Student: The target is a bacterial thioredoxin.

Target sequence: MIAICLNCNRLNNIPKNKLKNKPNCGNCKNPIYSGQPINVSGIQLTRAIEKTDELLVVDFWATWCGPCKTFAPTFKQVTTQLEPKARFIKIETEKEQVISTKHNIRSIPTLAIFKDGKEIERISGSLSAPDFINWVNQYT

Starting binder: QRRRRLSRRERRALAREMRRLGVTEAELATGAAGSRATQRMLRYIRRRFRLPSLVAALDVLYDFYFPD

Predicted complex (target, then binder):
Amino acid sequence: MIAICLNCNRLNNIPKNKLKNKPNCGNCKNPIYSGQPINVSGIQLTRAIEKTDELLVVDFWATWCGPCKTFAPTFKQVTTQLEPKARFIKIETEKEQVISTKHNIRSIPTLAIFKDGKEIERISGSLSAPDFINWVNQYT
Amino acid sequence: QRRRRLSRRERRALAREMRRLGVTEAELATGAAGSRATQRMLRYIRRRFRLPSLVAALDVLYDFYFPD
């Protein structure tokens, strides 16, 4: 499994049987999986999509978006439950306008799943925790 | 889509603009520089490289951080 360190952007090769052992980045020593979703830059998202083997689940959101804020606890809960089987990251669209434009984000919240350098599926809106878990698990 | 290698002159120009903006490479790469500095850097790249969009400028910025 090639995974990105979101602290230093280094790529790490983690044996699949070691993923649950709380692997640290070989460069900066921070944990690869924090157990919580992290807001990332457009540069980090691009690198994660193009250079890793991770199943990426992305929440595009904004502070002015009431439904986004209502969904945030669910996104966090599912992150805690499903890591390291999938990687959960956030894009704050007001801060990352160019990457949001690149991915044609026209409404928020938008949930998107990426694998093997490409977007597999997206949903405009939010999901309950069970529905979100089932959706992500279609691709794990 | 396809990334290209930046020349030494191009890389120096990008580094100079980062210094003018008072931001480091790491801060821009992680988003820690904030959206204003990032947007200024992208607008500079679009103009300097005569690119059709800020999305194209983002690709150039990516190549600056991760030359292959």
């Amino acid at each position: 499994m090639i995974a990105i360190c979101l602290n230093c952007n280094r790529l790490n090769n983690i044996p699949k049987n070691k993923l649950k052992n709380k692997p640290n980045c070989g460069n900066c020593k921070n944990p690869i999986y924090s157990g919580q979703p992290i807001n990332v830059s457009g540069i980090q998202l691009t690198r994660a999509i193009e250079k890793t083997d991770e199943l990426l689940v992305v929440d595009f959101w904004a502070t002015w978006c009431g439904p986004c804020k209502t969904f945030a606890p669910t996104f966090k809960q599912v992150t805690t439950q499903l890591e390291p089987k999938a990687r959960f990251i956030k894009i704050e669209t007001e801060k990352e306008q160019v990457i949001s434009t690149k991915h044609n984000i026209r409404s928020i919240p938008t949930l998107a799943i990426f694998k093997d350098g490409k977007e597999i599926e997206r949903i405009s809106g939010s999901l309950s925790a069970p529905d979100f878990i089932n959706w992500v698990n279609q691709y794990t | 889509q396809r990334r290209r290698r930046l020349s030494r002159r191009e890389r120096r120009a990008l580094a100079r603009e980062m210094r003018r903006l008072g931001v480091t490479e790491a801060e821009l790469a992680t988003g820690a520089a904030g959206s204003r500095a990032t947007q200024r850097m992208l607008r500079y790249i679009r103009r300097r490289f005569r690119l059709p969009s800020l999305v194209a400028a983002l690709d150039v910025l990516y190549d600056f951080y991760f030359p292959d």

Tutor: Every structure and outcome here is a computational prediction, and none comes from an experiment.

Student: The first mutant changes the binder's Y to R at position 62 and F to L at position 66. Y62 touches the target's I43 and T46 and hydrogen-bonds to R47, while F66 touches N9, I43 and R47. Would it bind any differently?

Tutor: Yes, far more weakly, by prediction. No reliable pose emerges, but losing both aromatic rings probably strips packing from around I43.

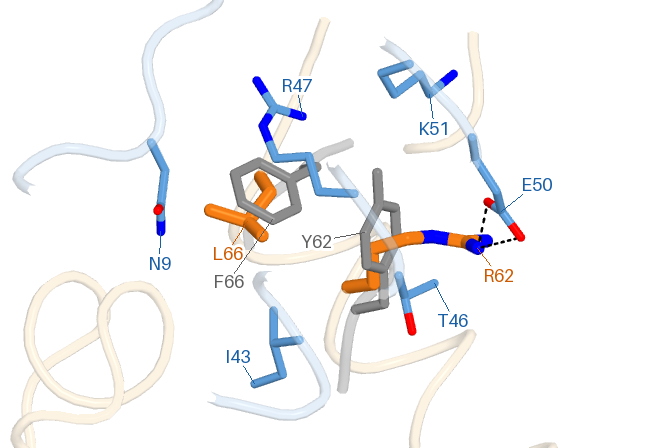
Y to R at position 62 and F to L at position 66, with old side chains gray, new ones orange, and target residues, including I43 and R47, blue. Each close-up shows one of several predicted models, with close polar atoms joined by dashes; the text counts only contacts that most of the models share.

Student: How would you categorise Y to R at position 62 alone, replacing only the ring against target I43, T46 and R47?

Tutor: Affinity-reducing in the model, so the starting binder remains the current lead. The pose is uncertain, though arginine plausibly sits badly beside the positive R47.

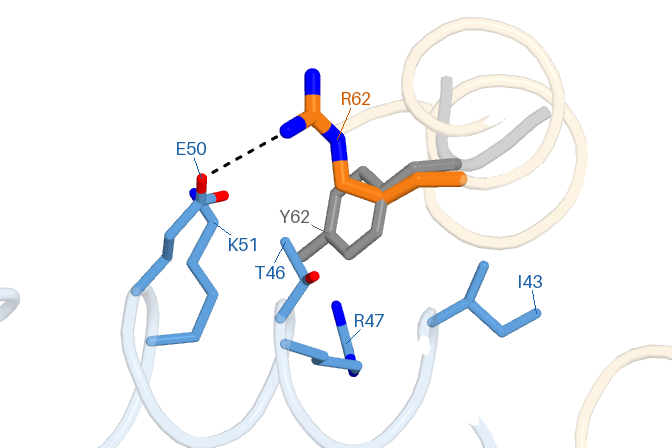
Y to R at position 62, near target I43, T46 and R47.

Student: Binder L54 rests on target V98. Is L to F at position 54 tolerated?

Tutor: Yes, with predicted affinity about unchanged, though it isn't kept. The ring also rests on V98, and its extra bulk seems to add nothing.

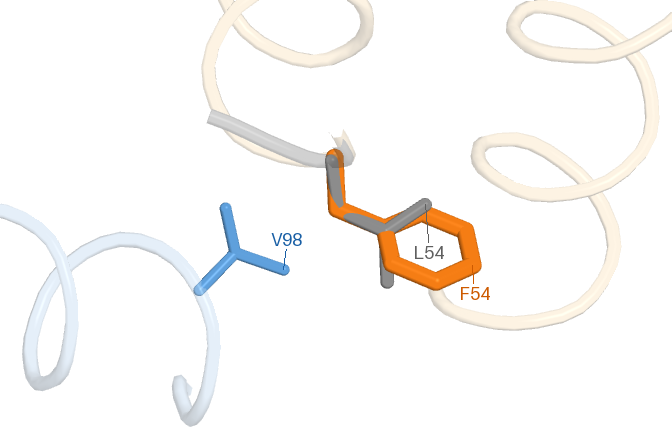
L to F at position 54, beside target V98.

Student: L58, in the binder's fourth helix, nestles against target I43, V98 and I99. How would L to S at position 58 change the interaction?

Tutor: It is predicted to weaken it. The binder can't be placed reliably, but a small polar serine likely leaves that hydrophobic patch poorly covered.

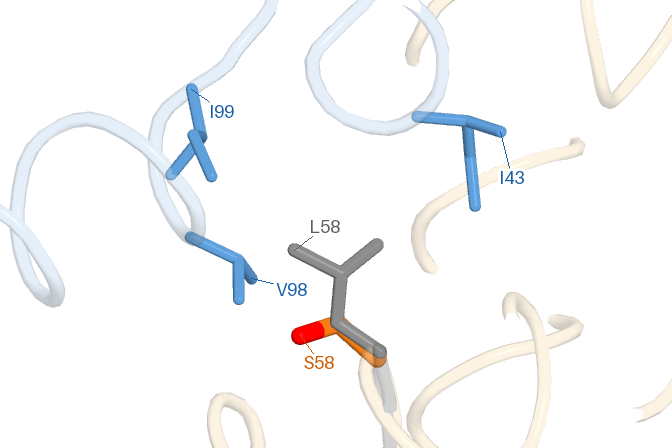
L to S at position 58, with target I43, V98 and I99.

Student: Binder V55 touches target K102. Should I expect V to I at position 55 to boost binding?

Tutor: Yes, a boost is predicted, and this becomes the current lead. Isoleucine still touches K102, perhaps covering more of the lysine's hydrocarbon stem.

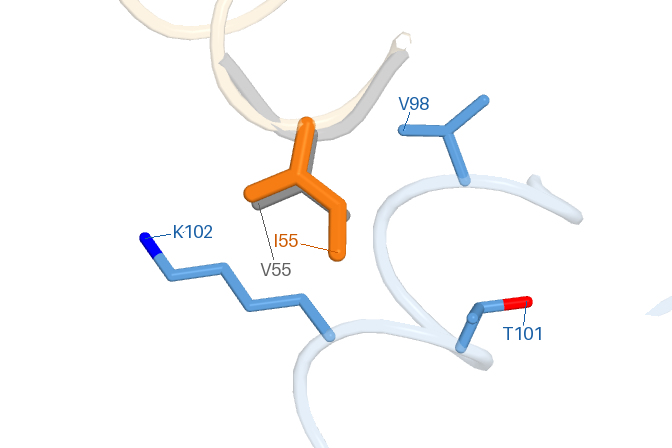
V to I at position 55, near target V98, T101 and K102.

Student: Would R to T at position 2 with Y to F at position 62 alter binding? The binder's R2, in a loop, has no lasting target contact, while Y62 has its packing and its hydrogen bond to target R47.

Tutor: Yes, modelled binding is much weaker. T2 stays unengaged and binder I55 gains contact with target T101. F62 keeps the packing but loses the hydrogen bond. That makes the missing hydroxyl a suspect, although neither mutation is isolated.

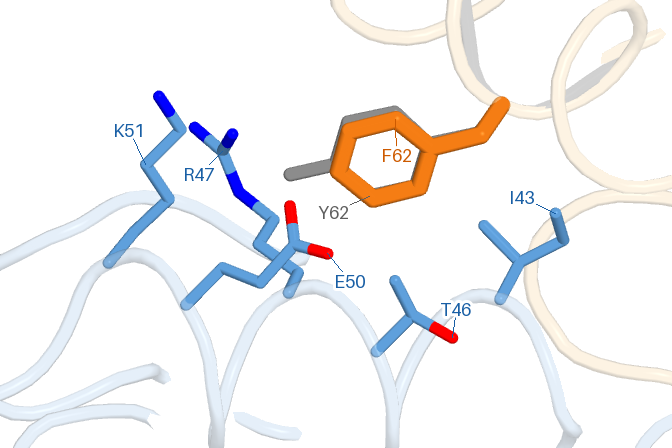
Y to F at position 62, beside target I43, T46 and R47.

Student: How would you categorise L to R at position 58, replacing the leucine on target I43, V98 and I99?

Tutor: Strongly affinity-reducing, by prediction. There is no trustworthy pose, but burying a charge among hydrophobic side chains is probably costly.

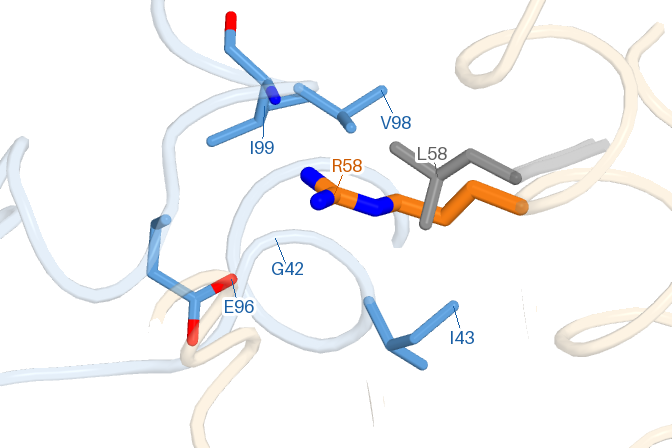
L to R at position 58, overlaid on the earlier design's pose, near target I43, V98 and I99.

Student: R46, in the binder's third helix, makes no consistent target contact. Is R to K at position 46 tolerated?

Tutor: Yes, and computed affinity even improves, so K46 joins the current lead. It has no consistent contact either, so the contacts don't explain the gain.

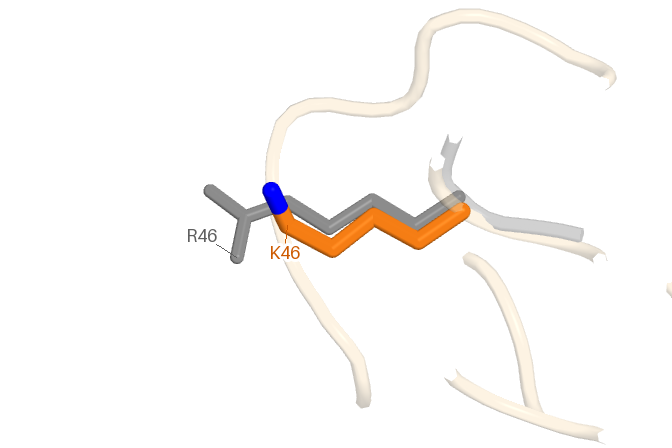
R to K at position 46, with no target residue close enough to draw.

Student: How would going back, I to V at position 55, change the interaction? The isoleucine lies against target K102.

Tutor: The model says it would weaken it, so I55 stays. Valine still reaches K102, presumably with less surface, which agrees with the earlier swap.

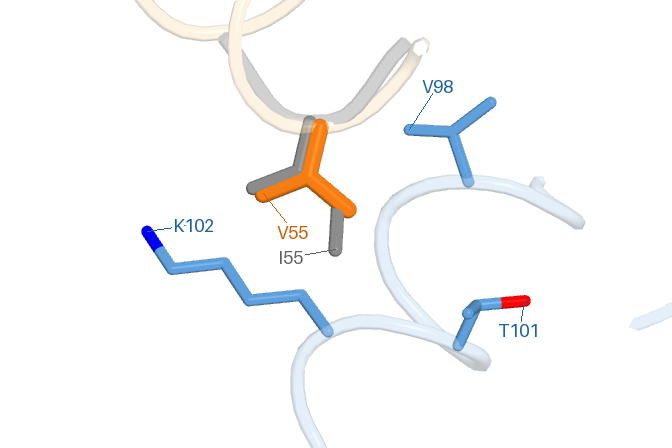
I to V at position 55, near target V98, T101 and K102.

Student: S35, in the binder's third helix, touches target K95. Should I expect a boost from S to H at position 35?

Tutor: No, expect a decline. Histidine still touches K95, but its larger ring may fit less comfortably.

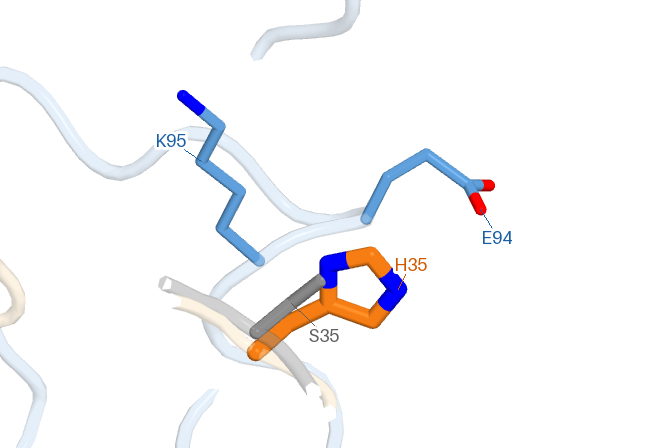
S to H at position 35, beside target E94 and K95.

Student: Would L to K at position 58 with F to R at position 66 make a difference? The leucine covers target I43, V98 and I99, and the phenylalanine covers N9, I43 and R47.

Tutor: Yes, predicted binding is far weaker, with no dependable pose. Two positive charges probably suit this surface poorly, though their effects can't be separated.

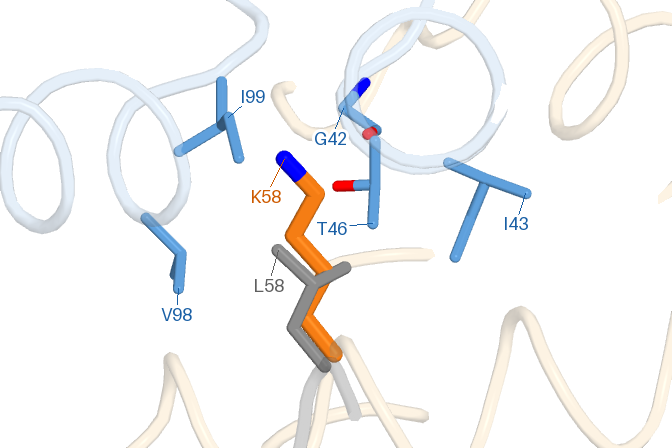
L to K at position 58, overlaid on the earlier design's pose, near target I43, V98 and I99.

Student: In the current lead, T30 in the second helix touches target Q44. How would you categorise T to K at position 30?

Tutor: Affinity-reducing, in the prediction. Lysine keeps the Q44 contact and reaches target N7, hydrogen-bonding to its side chain and backbone. Those bonds may not repay the cost of pinning down a flexible, well-hydrated residue.

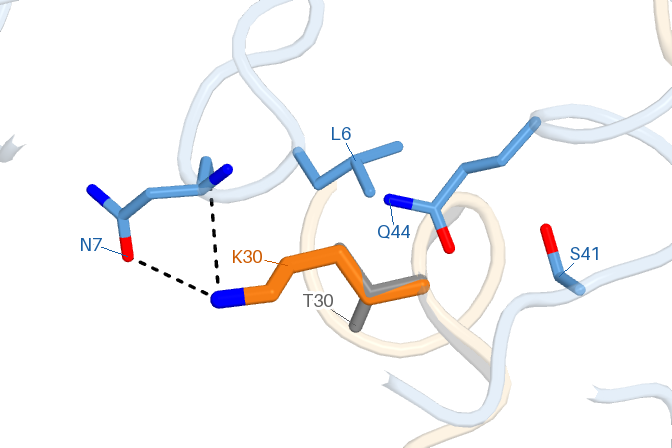
T to K at position 30, near target N7, S41 and Q44.

Student: Is I to V at position 55 tolerated together with Y to L at position 65? Binder I55 touches target K102, and Y65 only grazes target I43.

Tutor: Yes, and predicted affinity improves greatly, making this the current lead. V55 still touches K102, L65 settles against I43, and binder T30 loses contact with target Q44. Since the valine alone is unfavorable in the same background, leucine probably supplies the gain by fitting I43 more snugly.

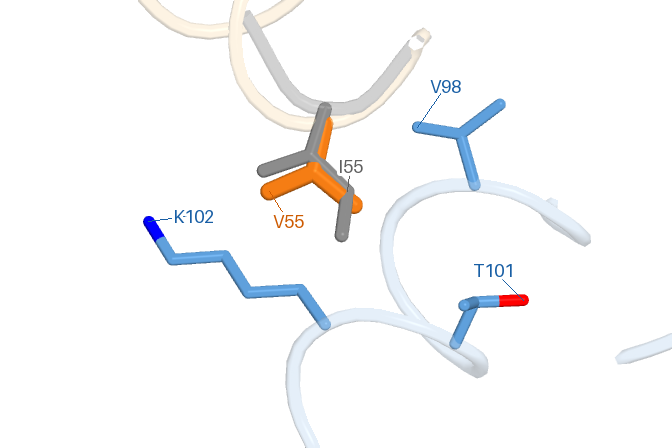
I to V at position 55, with target V98, T101 and K102.

Student: How would S to E at position 35 with L to A at position 58 change the interaction? The serine meets target K95, and the leucine meets I43, V98 and I99.

Tutor: It is expected to weaken it. E35 touches K95 without a salt bridge, and binder T30 regains target Q44. A58 only brushes I43 and V98 and loses I99. Lost packing fits the other mutants at 58, but glutamate may contribute too.

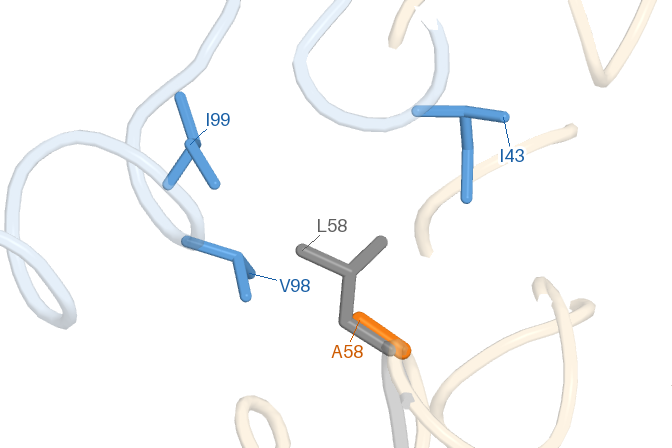
L to A at position 58, with target I43, V98 and I99.

Student: Binder L65 sits against target I43. Should I expect L to A at position 65 to boost binding?

Tutor: No, a decline is predicted. Alanine hardly reaches I43, and binder Y62 loses its hydrogen bond to target R47, which gains a salt bridge with binder D68. Alanine is probably too short.

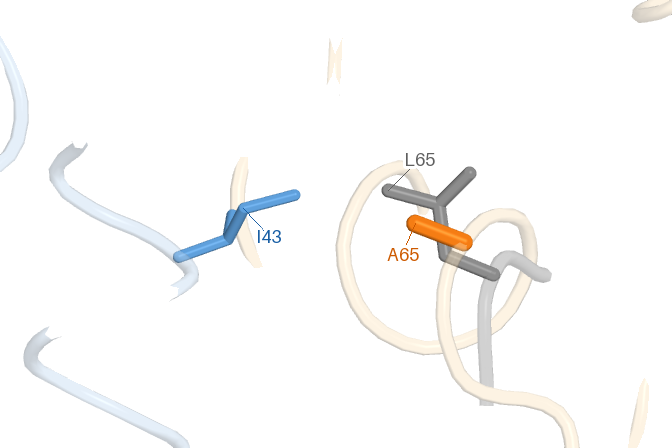
L to A at position 65, beside target I43.

Student: Would L to M at position 65 with F to Q at position 66 change binding? Both old residues touch target I43, and the phenylalanine also meets N9 and R47.

Tutor: Yes, computed binding is much weaker. M65 still touches I43, and binder V55 picks up target T101. Q66 trades the ring's packing for a hydrogen bond to R47, while binder Y62 loses its own. The missing ring is a plausible cause, but it isn't isolated.

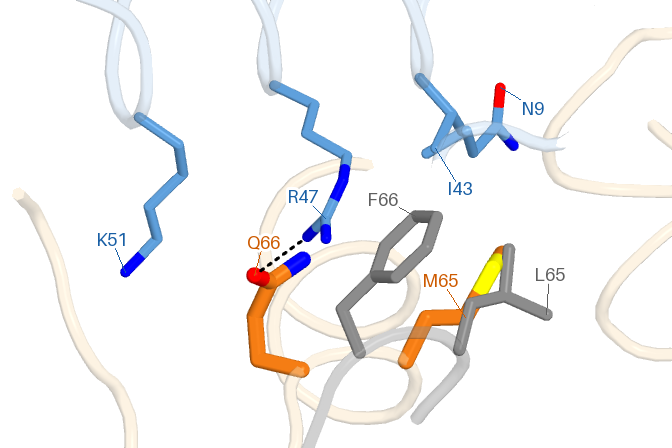
L to M at position 65 and F to Q at position 66, near target N9, I43 and R47.

Student: How would you categorise Y to M at position 62? The tyrosine lies on target I43, T46 and R47 and hydrogen-bonds to that arginine.

Tutor: Sharply affinity-reducing in the model. Methionine touches the same three residues without the hydrogen bond. Binder L58 also loses target I43 and I99, and binder D59 comes near the target's similarly negative E50. Tyrosine may help seat the whole helix.

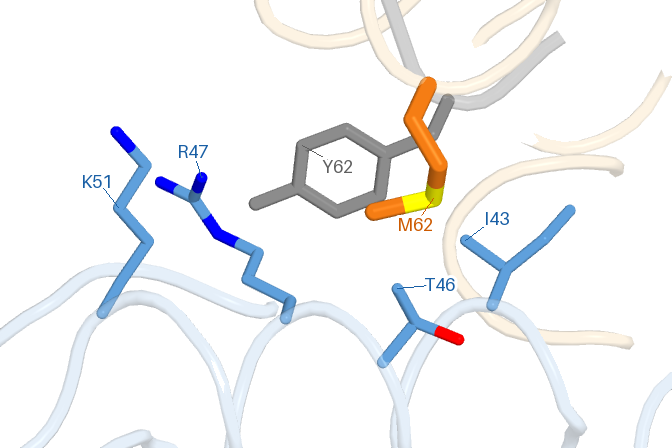
Y to M at position 62, near target I43, T46 and R47.

Student: Which design comes out best overall?

Tutor: The one carrying R to K at position 46 and Y to L at position 65, with valine restored at 55. It is predicted to bind far better than the start, with a confidently modelled interface.

Final binder: QRRRRLSRRERRALAREMRRLGVTEAELATGAAGSRATQRMLRYIKRRFRLPSLVAALDVLYDFLFPD

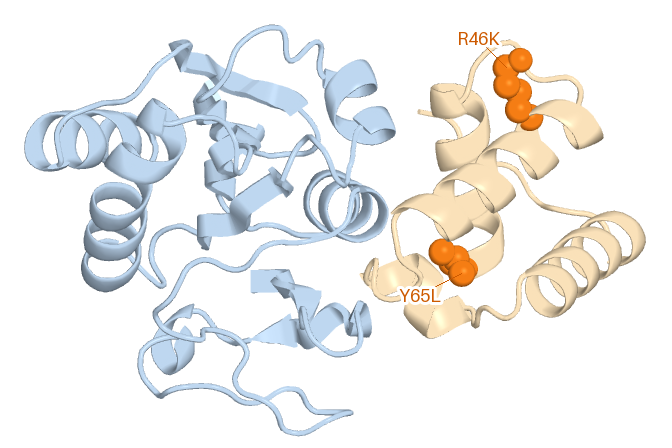
The final complex, with the target pale blue, the binder pale orange, and side chains that differ from the start as orange spheres.

Student: So what does this target want from a binder?

Tutor: The predictions favor hydrophobic cover for target I43, V98 and I99, mainly from the binder's fourth helix. That means leucine at 58 and 65, and tyrosine at 62, which both packs and hydrogen-bonds to target R47. The neighbouring F66 looks worth keeping, though it only changes alongside other mutations. Position 54 accepts leucine or phenylalanine. At 55, isoleucine beats valine in direct comparisons but is untested with L65.

Around that core, the final model retains salt bridges from binder R3 to target E50 and from binder D59 to target K102, neither probed by mutation. Lysine is favored at binder position 46, for no evident reason.

The predictions disfavor charged or small residues at 58, replacing Y62, alanine at 65, histidine at 35 and lysine at 30. Where mutants gain polar contacts while losing packing on target I43, predicted binding still falls.